Tuning a minibinder against a MarR family regulator

The target is a DNA-binding transcriptional regulator of the MarR family from Methylobacterium, and the sequence used may be just one domain of it. The site is mostly helical, with a few loop residues, and mixes nonpolar side chains with charged ones.

Target sequence: MEPDPPRTARDRDRTRHALSDLVVAVFRLNGDLLAAGDTLVQDLGLTSARWQVLGAIALAPAPLPVAHIARNMGLARQSVQRLVGEMRADGLIRLAPNPHHRRAPLVAMTPRGAGAYRQAMARNALWSDGLTEGLAPEAVEAAAALLQGLQRRIGASHAAIASIAAEARQETPHETPHETPHETPHETPHETPHETPHETRQESRQETDR

The starting design is a 67-residue minibinder with two helices joined by a loop: SPVEESQKRLVTALFKYWRALQNYQLAKGGAVNGSPEAQREVREAARDYERALQRMDEAADQYKRDR

Predicted structure:
């Protein structure tokens, strides 16, 4: 393989700006997919969030406690616990004993929950066919590959991130040598959006439909 | 600088949007057969989400102009 030529400053800036645009698009698309999902499944007693819970159960090789479902959804455990409670009250899921952790019951679908999930997945297939009509398969594949490649690059960049943070700390040393850098009052924006191609409900579409 | 300021505003808007989206999704999931209180929570979360979306779009547009 021939080595890549060095990047010009102009090319580096262009790519940085394009990455910014991509990040905004990813955030927006996530919201749009979730809104669409809400519309798609609401008459099944589901929302995109409930659908994601059922999906986590369906795809797991073994029954899961709530904490694992929350990790899969990128959400706080207590919030998912409340959601699971409402789904249980509505007859979509049930709790089973966890022989490994008495205080962490396993979450399973009821027959009604499994039926709702199957119908949601059937509707997803139809909606996906319509959504992608007229798109070149190669374009969709290239976009997915780019996003997956960025995920791998971010994962590999942890050492570089740590070096940058350590260097910045040396410029403004802390008073205490044992300080942890995790005093953050903010949300964790890195909780993964669920990989669900159909969950976005278009709230803005409903408001702009005149 | 103007570009640094607009970039900071965009990053903040992205976090607020993500948080508002999560809150809205959770509220909707909890209110399917919900009380009037749960439905009020959905309406509040919807307004917060719509504001955060608008602010994210505005911040993104401003950053594109400044950069």
């Amino acid at each position: 393989m021939e080595p890549d030529p060095p990047r010009t400053a102009r090319d580096r800036d262009r790519t940085r700006h394009a990455l910014s645009d991509l990040v905004v698009a990813v955030f927006r698309l996530n919201g749009d997919l979730l809104a669409a999902g809400d519309t798609l499944v609401q008459d099944l007693g589901l929302t995109s969030a409930r659908w994601q819970v059922l999906g986590a159960i369906a795809l797991a090789p073994a029954p899961l406690p709530v904490a694992h479902i929350a990790r899969n959804m990128g959400l706080a455990r207590q919030s998912v616990q409340r959601l699971v409670g409402e789904m249980r009250a509505d007859g979509l899921i049930r709790l089973a004993p966890n022989p490994h952790h008495r205080r962490a019951p396993l979450v399973a679908m009821t027959p009604r929950g499994a039926g709702a999930y199957r119908q949601a997945m059937a509707r997803n297939a139809l909606w996906s066919d319509g959504l992608t009509e007229g798109l070149a398969p190669e374009a969709v594949e290239a976009a997915a590959a780019l996003l997956q490649g960025l995920q791998r690059r971010i994962g590999a960049s942890h050492a570089a991130i740590a070096s940058i943070a350590a260097e910045a700390r040396q410029e403004t040393p802390h008073e205490t040598p044992h300080e942890t850098p995790h005093e953050t009052p903010h949300e964790t924006p890195h909780e993964t959006p669920h990989e669900t191609p159909h969950e976005t409900r278009q709230e803005s579409r409903q408001e702009t439909d005149r | 600088s103007p570009v640094e300021e607009s970039q900071k505003r965009l990053v903040t808007a992205l976090f607020k949007y993500w948080r508002a989206l999560q809150n809205y999704q959770l509220a909707k999931g909890g209110a399917v057969n919900g009380s009037p209180e749960a439905q009020r929570e959905v309406r509040e979360a919807a307004r917060d989400y719509e504001r955060a979306l608008q602010r994210m779009d505005e911040a993104a547009d401003q950053y594109k102009r400044d950069r």

Nothing here comes from a binding measurement: all structures and effects are predicted. Each variant is built on the current lead, the best design so far, and compared with it. Replacements are always in the binder.

1. L26A shortens a leucine in the first helix that rests against the target's S79. The binder with L26A is predicted to be a far weaker hit than the current lead, which is still the starting design. No reliable bound arrangement emerges. Alanine probably cannot reach across the space that leucine fills, and with no other replacement present, the loss belongs to this position.

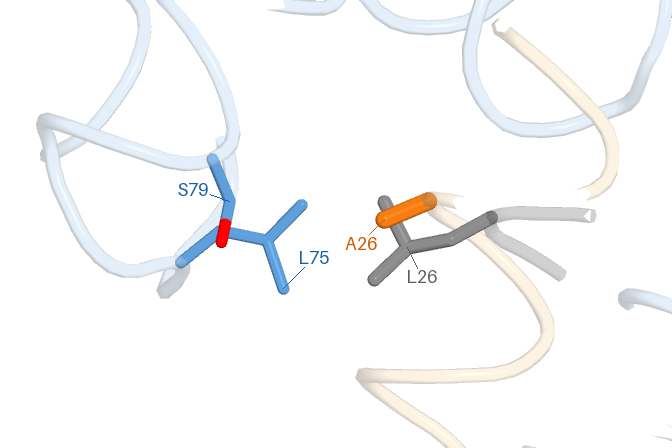
L26A near the target's L75 and S79, with the old side chain in gray, the new one in orange and target residues in blue. Here and below, any dashes link polar atoms that lie close in one sampled model; some don't hold up in repeat predictions, and the text doesn't count them.

2. Next comes R19H/L21F/K28R. The binder's R19 has no steady partner, L21 lies against the target's G31 and L34, and K28 forms a salt bridge with the target's D38. Predicted binding is greatly diminished. The variant finds no convincing placement, so there are no new contacts to read. Arginine keeps lysine's charge and phenylalanine stays nonpolar, but both are bulkier, and the blame cannot be divided among the three replacements.

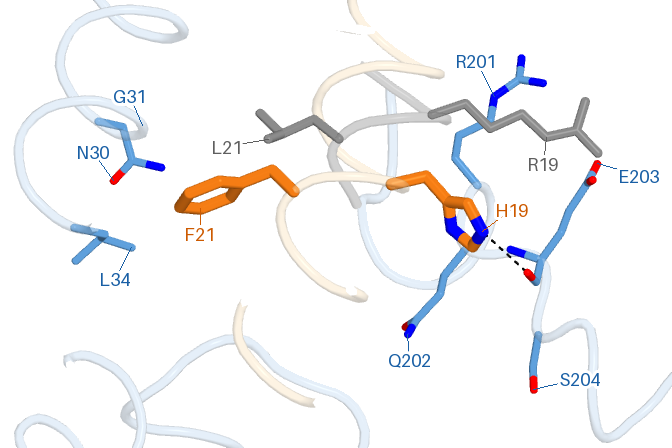
L21F and R19H, with the target's N30, G31, L34 and R201 to S204.

3. In L14F/G29I/M56K, the old L14 sits on the target's V24 and F27, G29 hydrogen bonds through its backbone to the target's R50, and M56 leans on the target's R28. Relative to the current lead, the modelled set seems to strongly disfavor complex formation. Again the binder has no trustworthy position. Added bulk at 14 or 29 could crowd the interface, and lysine at 56 could repel the target's arginine.

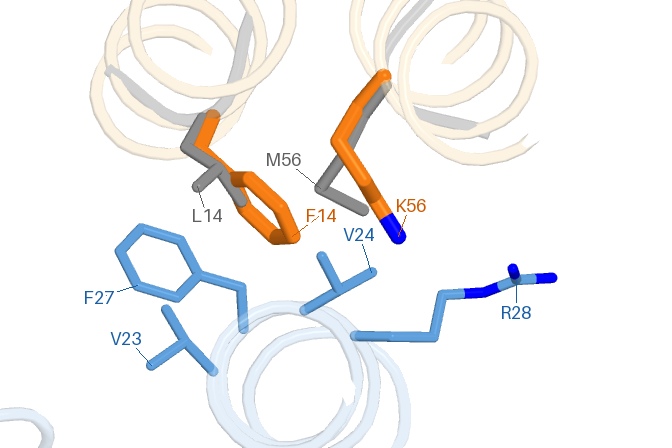
L14F and M56K, overlaid on the earlier design's pose, with the target's V23, V24, F27 and R28.

4. F15N/L21F/E50Y changes the binder's F15 and E50, neither in steady contact, along with L21, which touches the target's G31 and L34. This variant's predicted grip is about as tight as before, and the lead stays. The binder shifts, and F21 keeps both partners while adding the target's N30; N15 and Y50 make no lasting contact. Phenylalanine can evidently fit at 21 in this company, so it may not be what undermines variant 2.

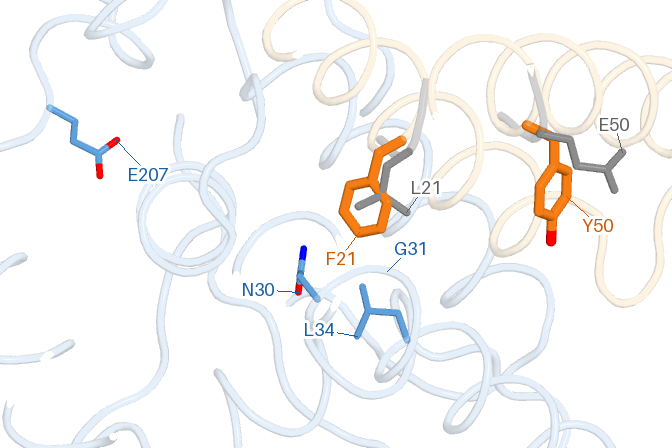
L21F and E50Y, with the target's N30, G31, L34 and E207.

5. G29T/N33D/E50D alters the glycine whose backbone bonds to the target's R50, a loop asparagine that hydrogen bonds to the target's D90, and the uninvolved E50. As far as predicted binding goes, the combination is highly detrimental. No dependable complex forms. Aspartate at 33 would bring a negative charge up to the target's D90, and threonine may crowd the space at 29, though neither is isolated here.

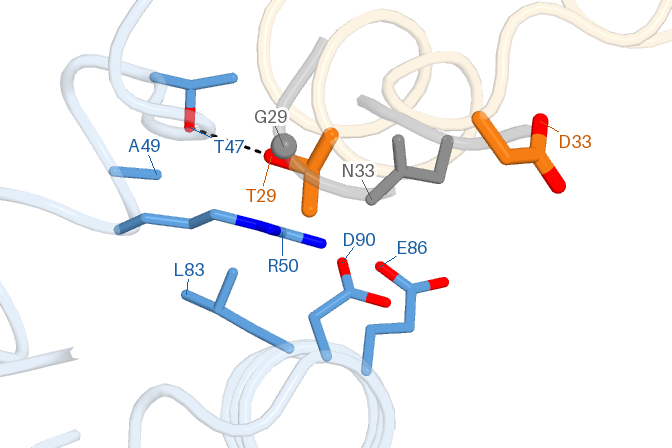
G29T and N33D, with the target's T47, A49, R50, L83, E86 and D90.

6. V32F/E41T/Y63W replaces a loop valine lying on the target's G45 and R50, a glutamate paired with the target's R82, and a tyrosine grazing the target's H17 and S20. This binder is predicted to be a weaker hit than the current lead. F32 extends its contacts to the target's Q42 and L46, and W63 settles on H17, but T41 loses the salt bridge. The binder also moves, losing the hydrogen bonds from its N33 to D90 and its R67 to the H17 backbone. The extra aromatic surface apparently fails to repay these polar losses.

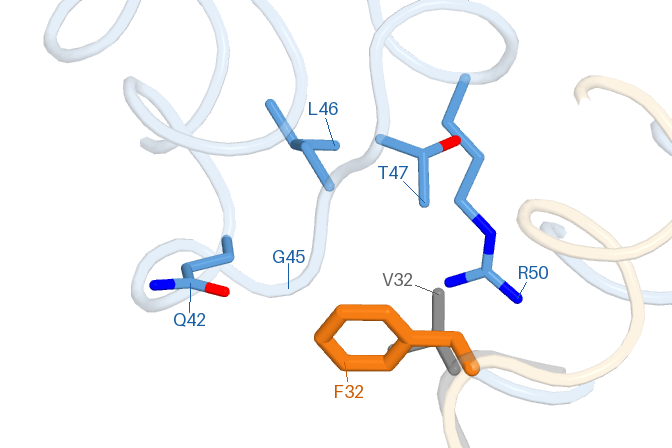
V32F, with the target's Q42, G45, L46, T47 and R50.

7. Here W18N is examined, at a first-helix tryptophan that rests on the target's F27. Predicted binding is enhanced, and this variant becomes the current lead. N18 still touches F27, and the binder adjusts its position. The large ring is evidently unnecessary, and removing it may let the helix seat better, although the contacts alone do not explain the gain.

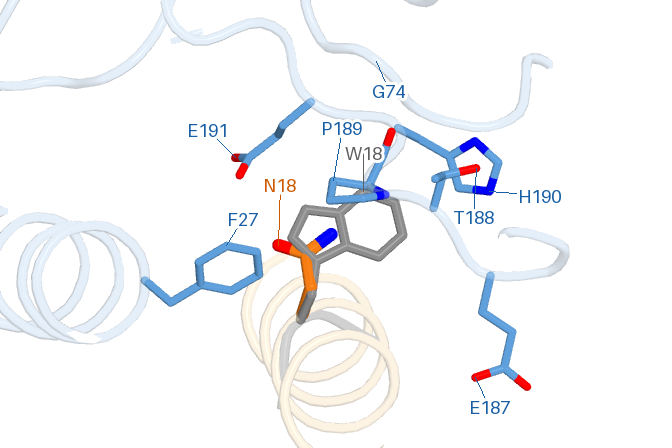
W18N, with the target's F27, G74 and E187 to E191.

8. Q7F places an aromatic ring where the binder's glutamine has no regular partner. Relative to the current lead, it seems to leave modelled complex formation essentially unaffected, and it is not kept. The binder shifts, but F7 only brushes the target's S20, probably burying too little surface to matter.

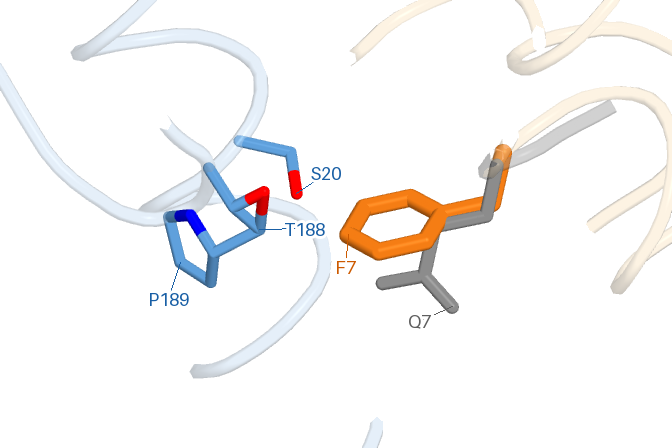
Q7F, with the target's S20, T188 and P189.

9. Consider Q25L/V32A/A60E. In the lead, Q25 touches the target's L34 and hydrogen bonds to its D38, V32 lies on its G45 and R50, and A60 meets its V24. The variant's predicted grip is much looser than before. In a shifted complex, L25 contacts the target's L34, S48 and A49 but cannot make the hydrogen bond, while A32 hardly reaches R50. E60 keeps V24 and gains a salt bridge with the target's R28, yet also approaches the negative D21. That repulsion, the missing bond and the thinner loop contact could each contribute.

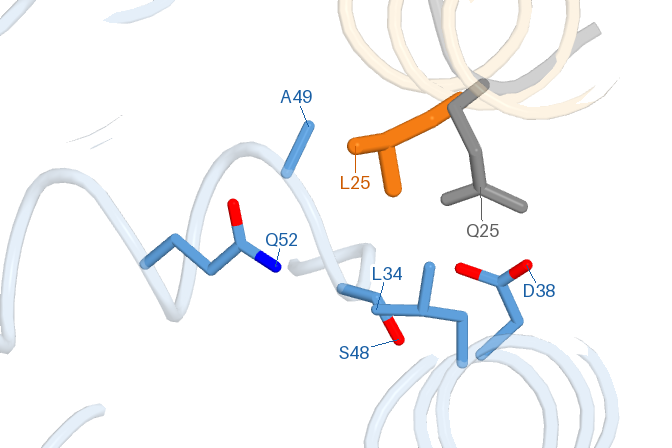
Q25L, with the target's L34, D38, S48, A49 and Q52.

10. R19T exchanges a binder arginine that has no steady target contact. For predicted binding, the replacement is detrimental. T19 has no steady partner either, though the binder moves, so the contacts offer no explanation. Threonine's branched side chain is a relatively poor fit for helices, which is one possible cause.

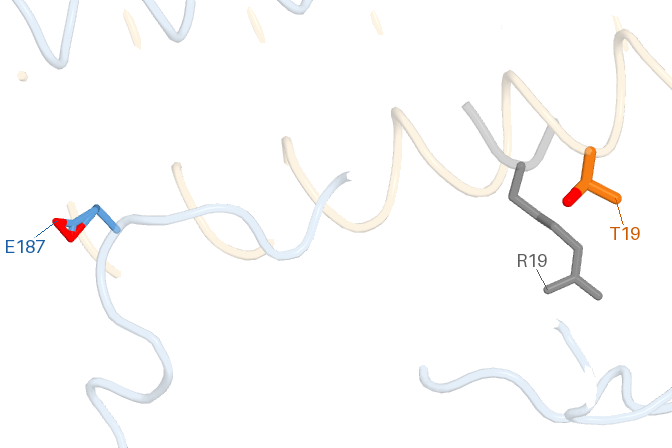
R19T, with the target's E187.

11. L14F on its own enlarges the leucine that sits on the target's V24 and F27. The resulting binder is predicted to be a far weaker hit than the current lead. F14 keeps both partners and adds the target's V23, but the binder is displaced: its L10 leaves V24, and its M56 trades the target's R28 for F27. The ring seems to gain contact at its neighbors' expense, which may also bear on variant 3.

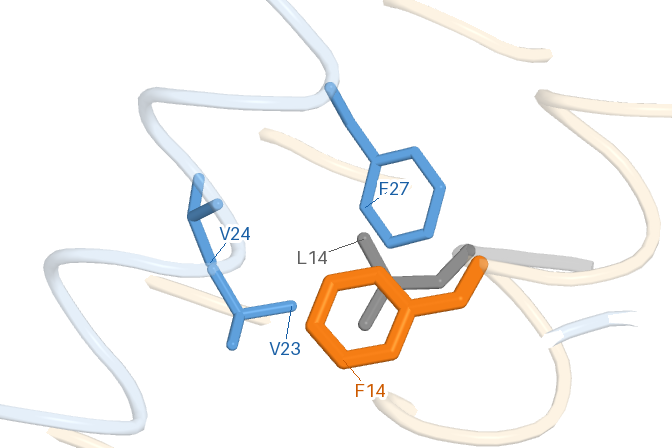
L14F, with the target's V23, V24 and F27.

12. N18L/V32Y/Y63A changes the asparagine on the target's F27, the valine on its G45 and R50, and the tyrosine skimming its H17 and S20. Modelled binding is sharply diminished. The binder shifts, L18 scarcely meets F27, and A63 has no steady contact. Y32 retains the valine's partners, adds the target's Q42 and hydrogen bonds to the backbone of Q42 and G45. As in variant 6, a better-connected ring at 32 accompanies a poorer design, though the other replacements may be responsible.

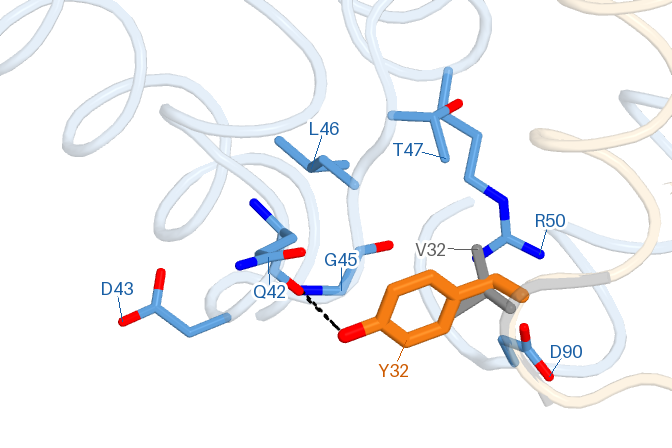
V32Y, with the target's Q42, D43, G45, L46, T47, R50 and D90.

13. V3E/Q7F/R19D changes three first-helix residues, none steadily touching the target. Relative to the current lead, the set is predicted to favor complex formation, and all three are carried forward. With the binder repositioned, E3 hydrogen bonds to the target's H17, F7 grazes S20, and D19 has no regular partner. The new bond is a plausible source of the gain, since Q7F alone makes little difference, but V3E and R19D are not separated.

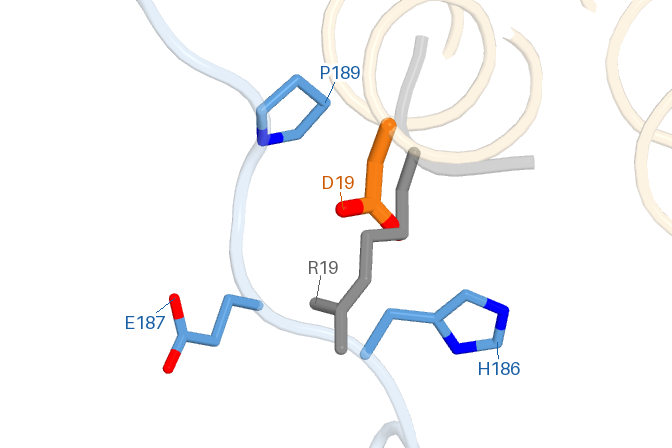
R19D, with the target's H186, E187 and P189.

14. N18H/D19K/L53K alters the asparagine on the target's F27, the unpartnered aspartate at 19, and a leucine lying against the target's R28. The predicted grip is no tighter or looser to speak of, so the lead is unchanged. H18 holds on to F27, K19 stays free, and K53 leaves R28 to brush the target's D32. The binder's M56 also loses R28, while its Q22 gains a hydrogen bond to the target's G74 backbone. Gains and losses may roughly cancel.

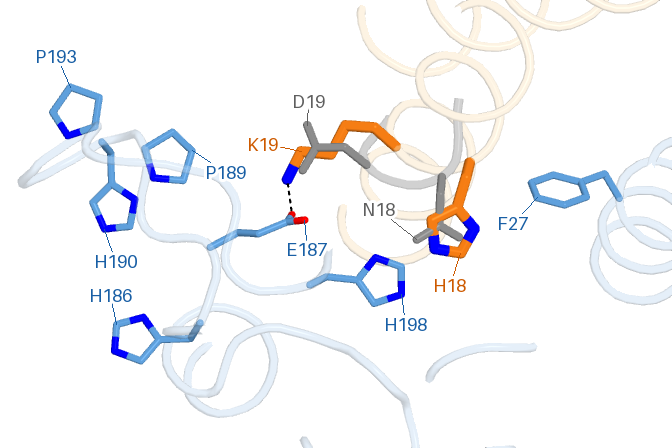
N18H and D19K, with the target's F27, H186, E187, P189, H190, P193 and H198.

15. In F15G/G30N/M56L, the old F15 has no steady contact, G30 just reaches the target's L83 and E86, and M56 rests on the target's R28. As far as predicted binding goes, the trio is beneficial, and it forms the new lead. The binder's N30 now lies against the target's R82 and E86, L56 preserves the R28 contact, and G15 makes none. A polar side chain filling space beside two charged residues is an attractive explanation, but no variant isolates it.

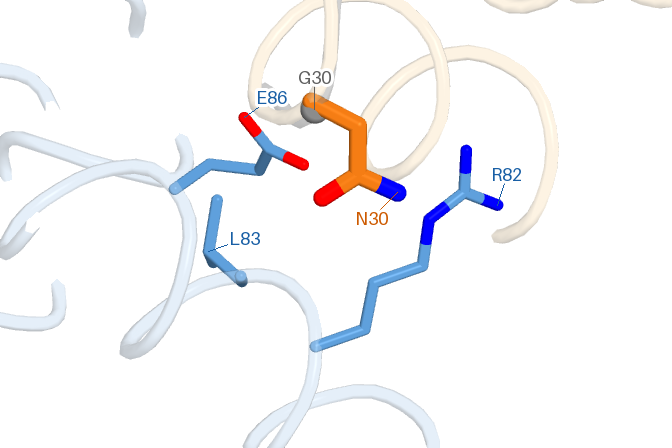
G30N, with the target's R82, L83 and E86.

16. G29I alone adds a branched side chain to the glycine whose backbone bonds to the target's R50. This binder is predicted to be a far weaker hit than the current lead. No credible bound structure appears, just as in variants 3 and 5, which also replace this glycine. The end of the first helix probably approaches too closely for such a side chain, or needs glycine's backbone freedom.

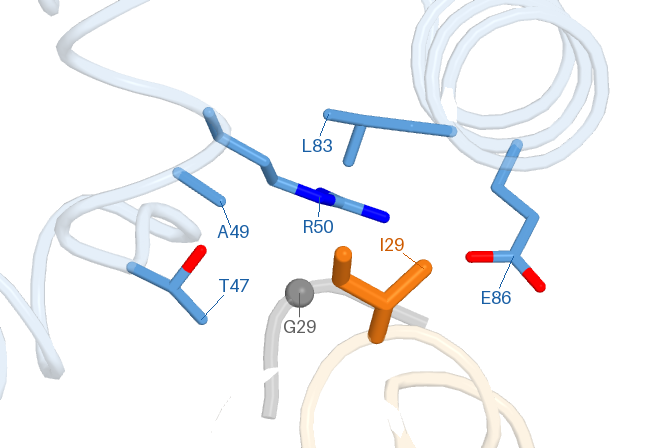
G29I, with the target's T47, A49, R50, L83 and E86.

17. E3F/L26F/N30S replaces the glutamate bonded to the target's H17, the leucine on its S79, and the asparagine against its R82 and E86. Predicted binding is diminished. F26 spreads across the target's L75, S79, V80 and L83, but F3 loses the hydrogen bond and S30 only skims R82, L83 and E86. Undoing two recently gained interactions may outweigh the broader contact at 26, or the ring may itself fit poorly.

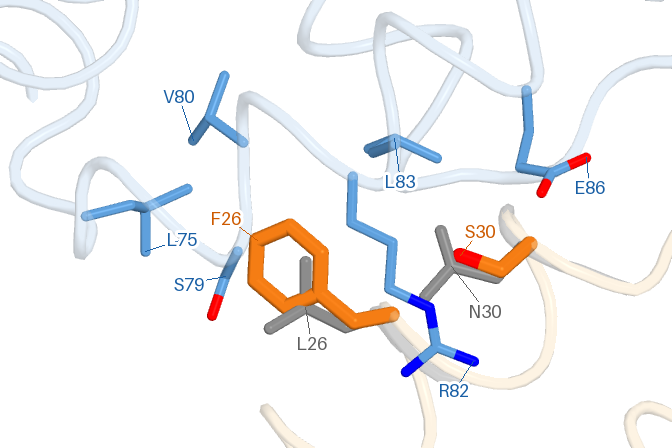
L26F and N30S, with the target's L75, S79, V80, R82, L83 and E86.

18. K8F/V11I/L14R changes two binder residues without steady partners, plus the leucine on the target's V24 and F27. Relative to the current lead, it seems to strongly disfavor complex formation in the prediction. F8 stays free, I11 touches the target's E187, and R14 contacts V23 and F27 but loses V24. A long, charged side chain on this nonpolar patch is the likeliest problem, consistent with the sensitivity seen in variant 11.

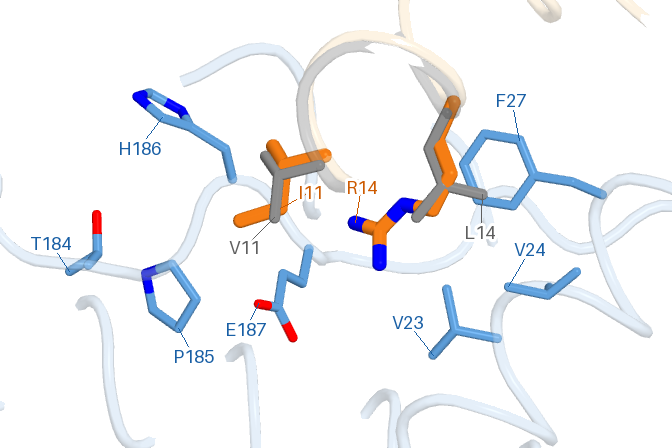
L14R and V11I, with the target's V23, V24, F27 and T184 to E187.

The best design overall is variant 15, which carries V3E/Q7F/F15G/W18N/R19D/G30N/M56L. It is predicted to bind far better than the start, and its interface is modelled with confidence.

Final sequence: SPEEESFKRLVTALGKYNDALQNYQLAKGNAVNGSPEAQREVREAARDYERALQRLDEAADQYKRDR

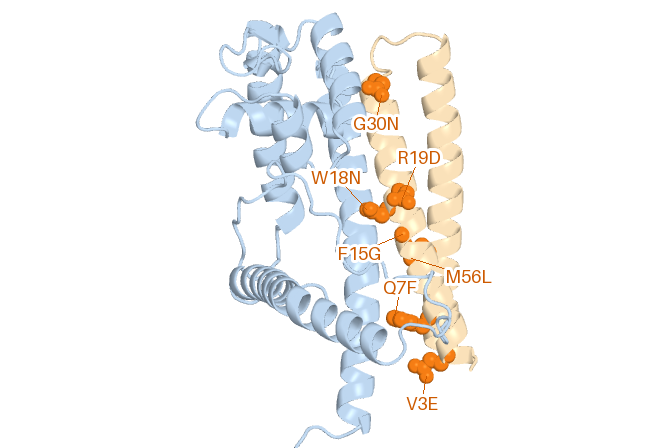
The whole final complex, with the target in pale blue, the binder in pale orange and side chains that differ from the start as orange spheres.

The predictions favor a binder that covers the target's V24 and F27 with modestly sized nonpolar residues, L10 and L14, supported by Y17 and A60. At 14, leucine is preferred to phenylalanine and probably to arginine; at 18, asparagine is preferred to tryptophan. Further along, the binder's L21 and Q25 cover the target's L34, Q22 meets L75, and position 26 needs more reach toward S79 than alanine offers. Glycine is best kept at 29, beside the target's R50, with V32 nearby. In the second helix, L53 and L56 lie against the target's R28.

Around this core, the favored design matches the target's polar groups. Binder K28 pairs with target D38, E41 with R82, D57 with R28 and R67 with D21. Binder E3 and N33 hydrogen bond to the target's H17 and D90, and binder N30 sits against R82 and E86. Support for these individual pairings comes from the modelled structure and from combined replacements, so it is less direct. The predictions argue against a branched side chain at 29 or threonine at 19 and, more tentatively, against acids facing the target's D21 or D90 and large rings gained at the cost of existing hydrogen bonds and salt bridges.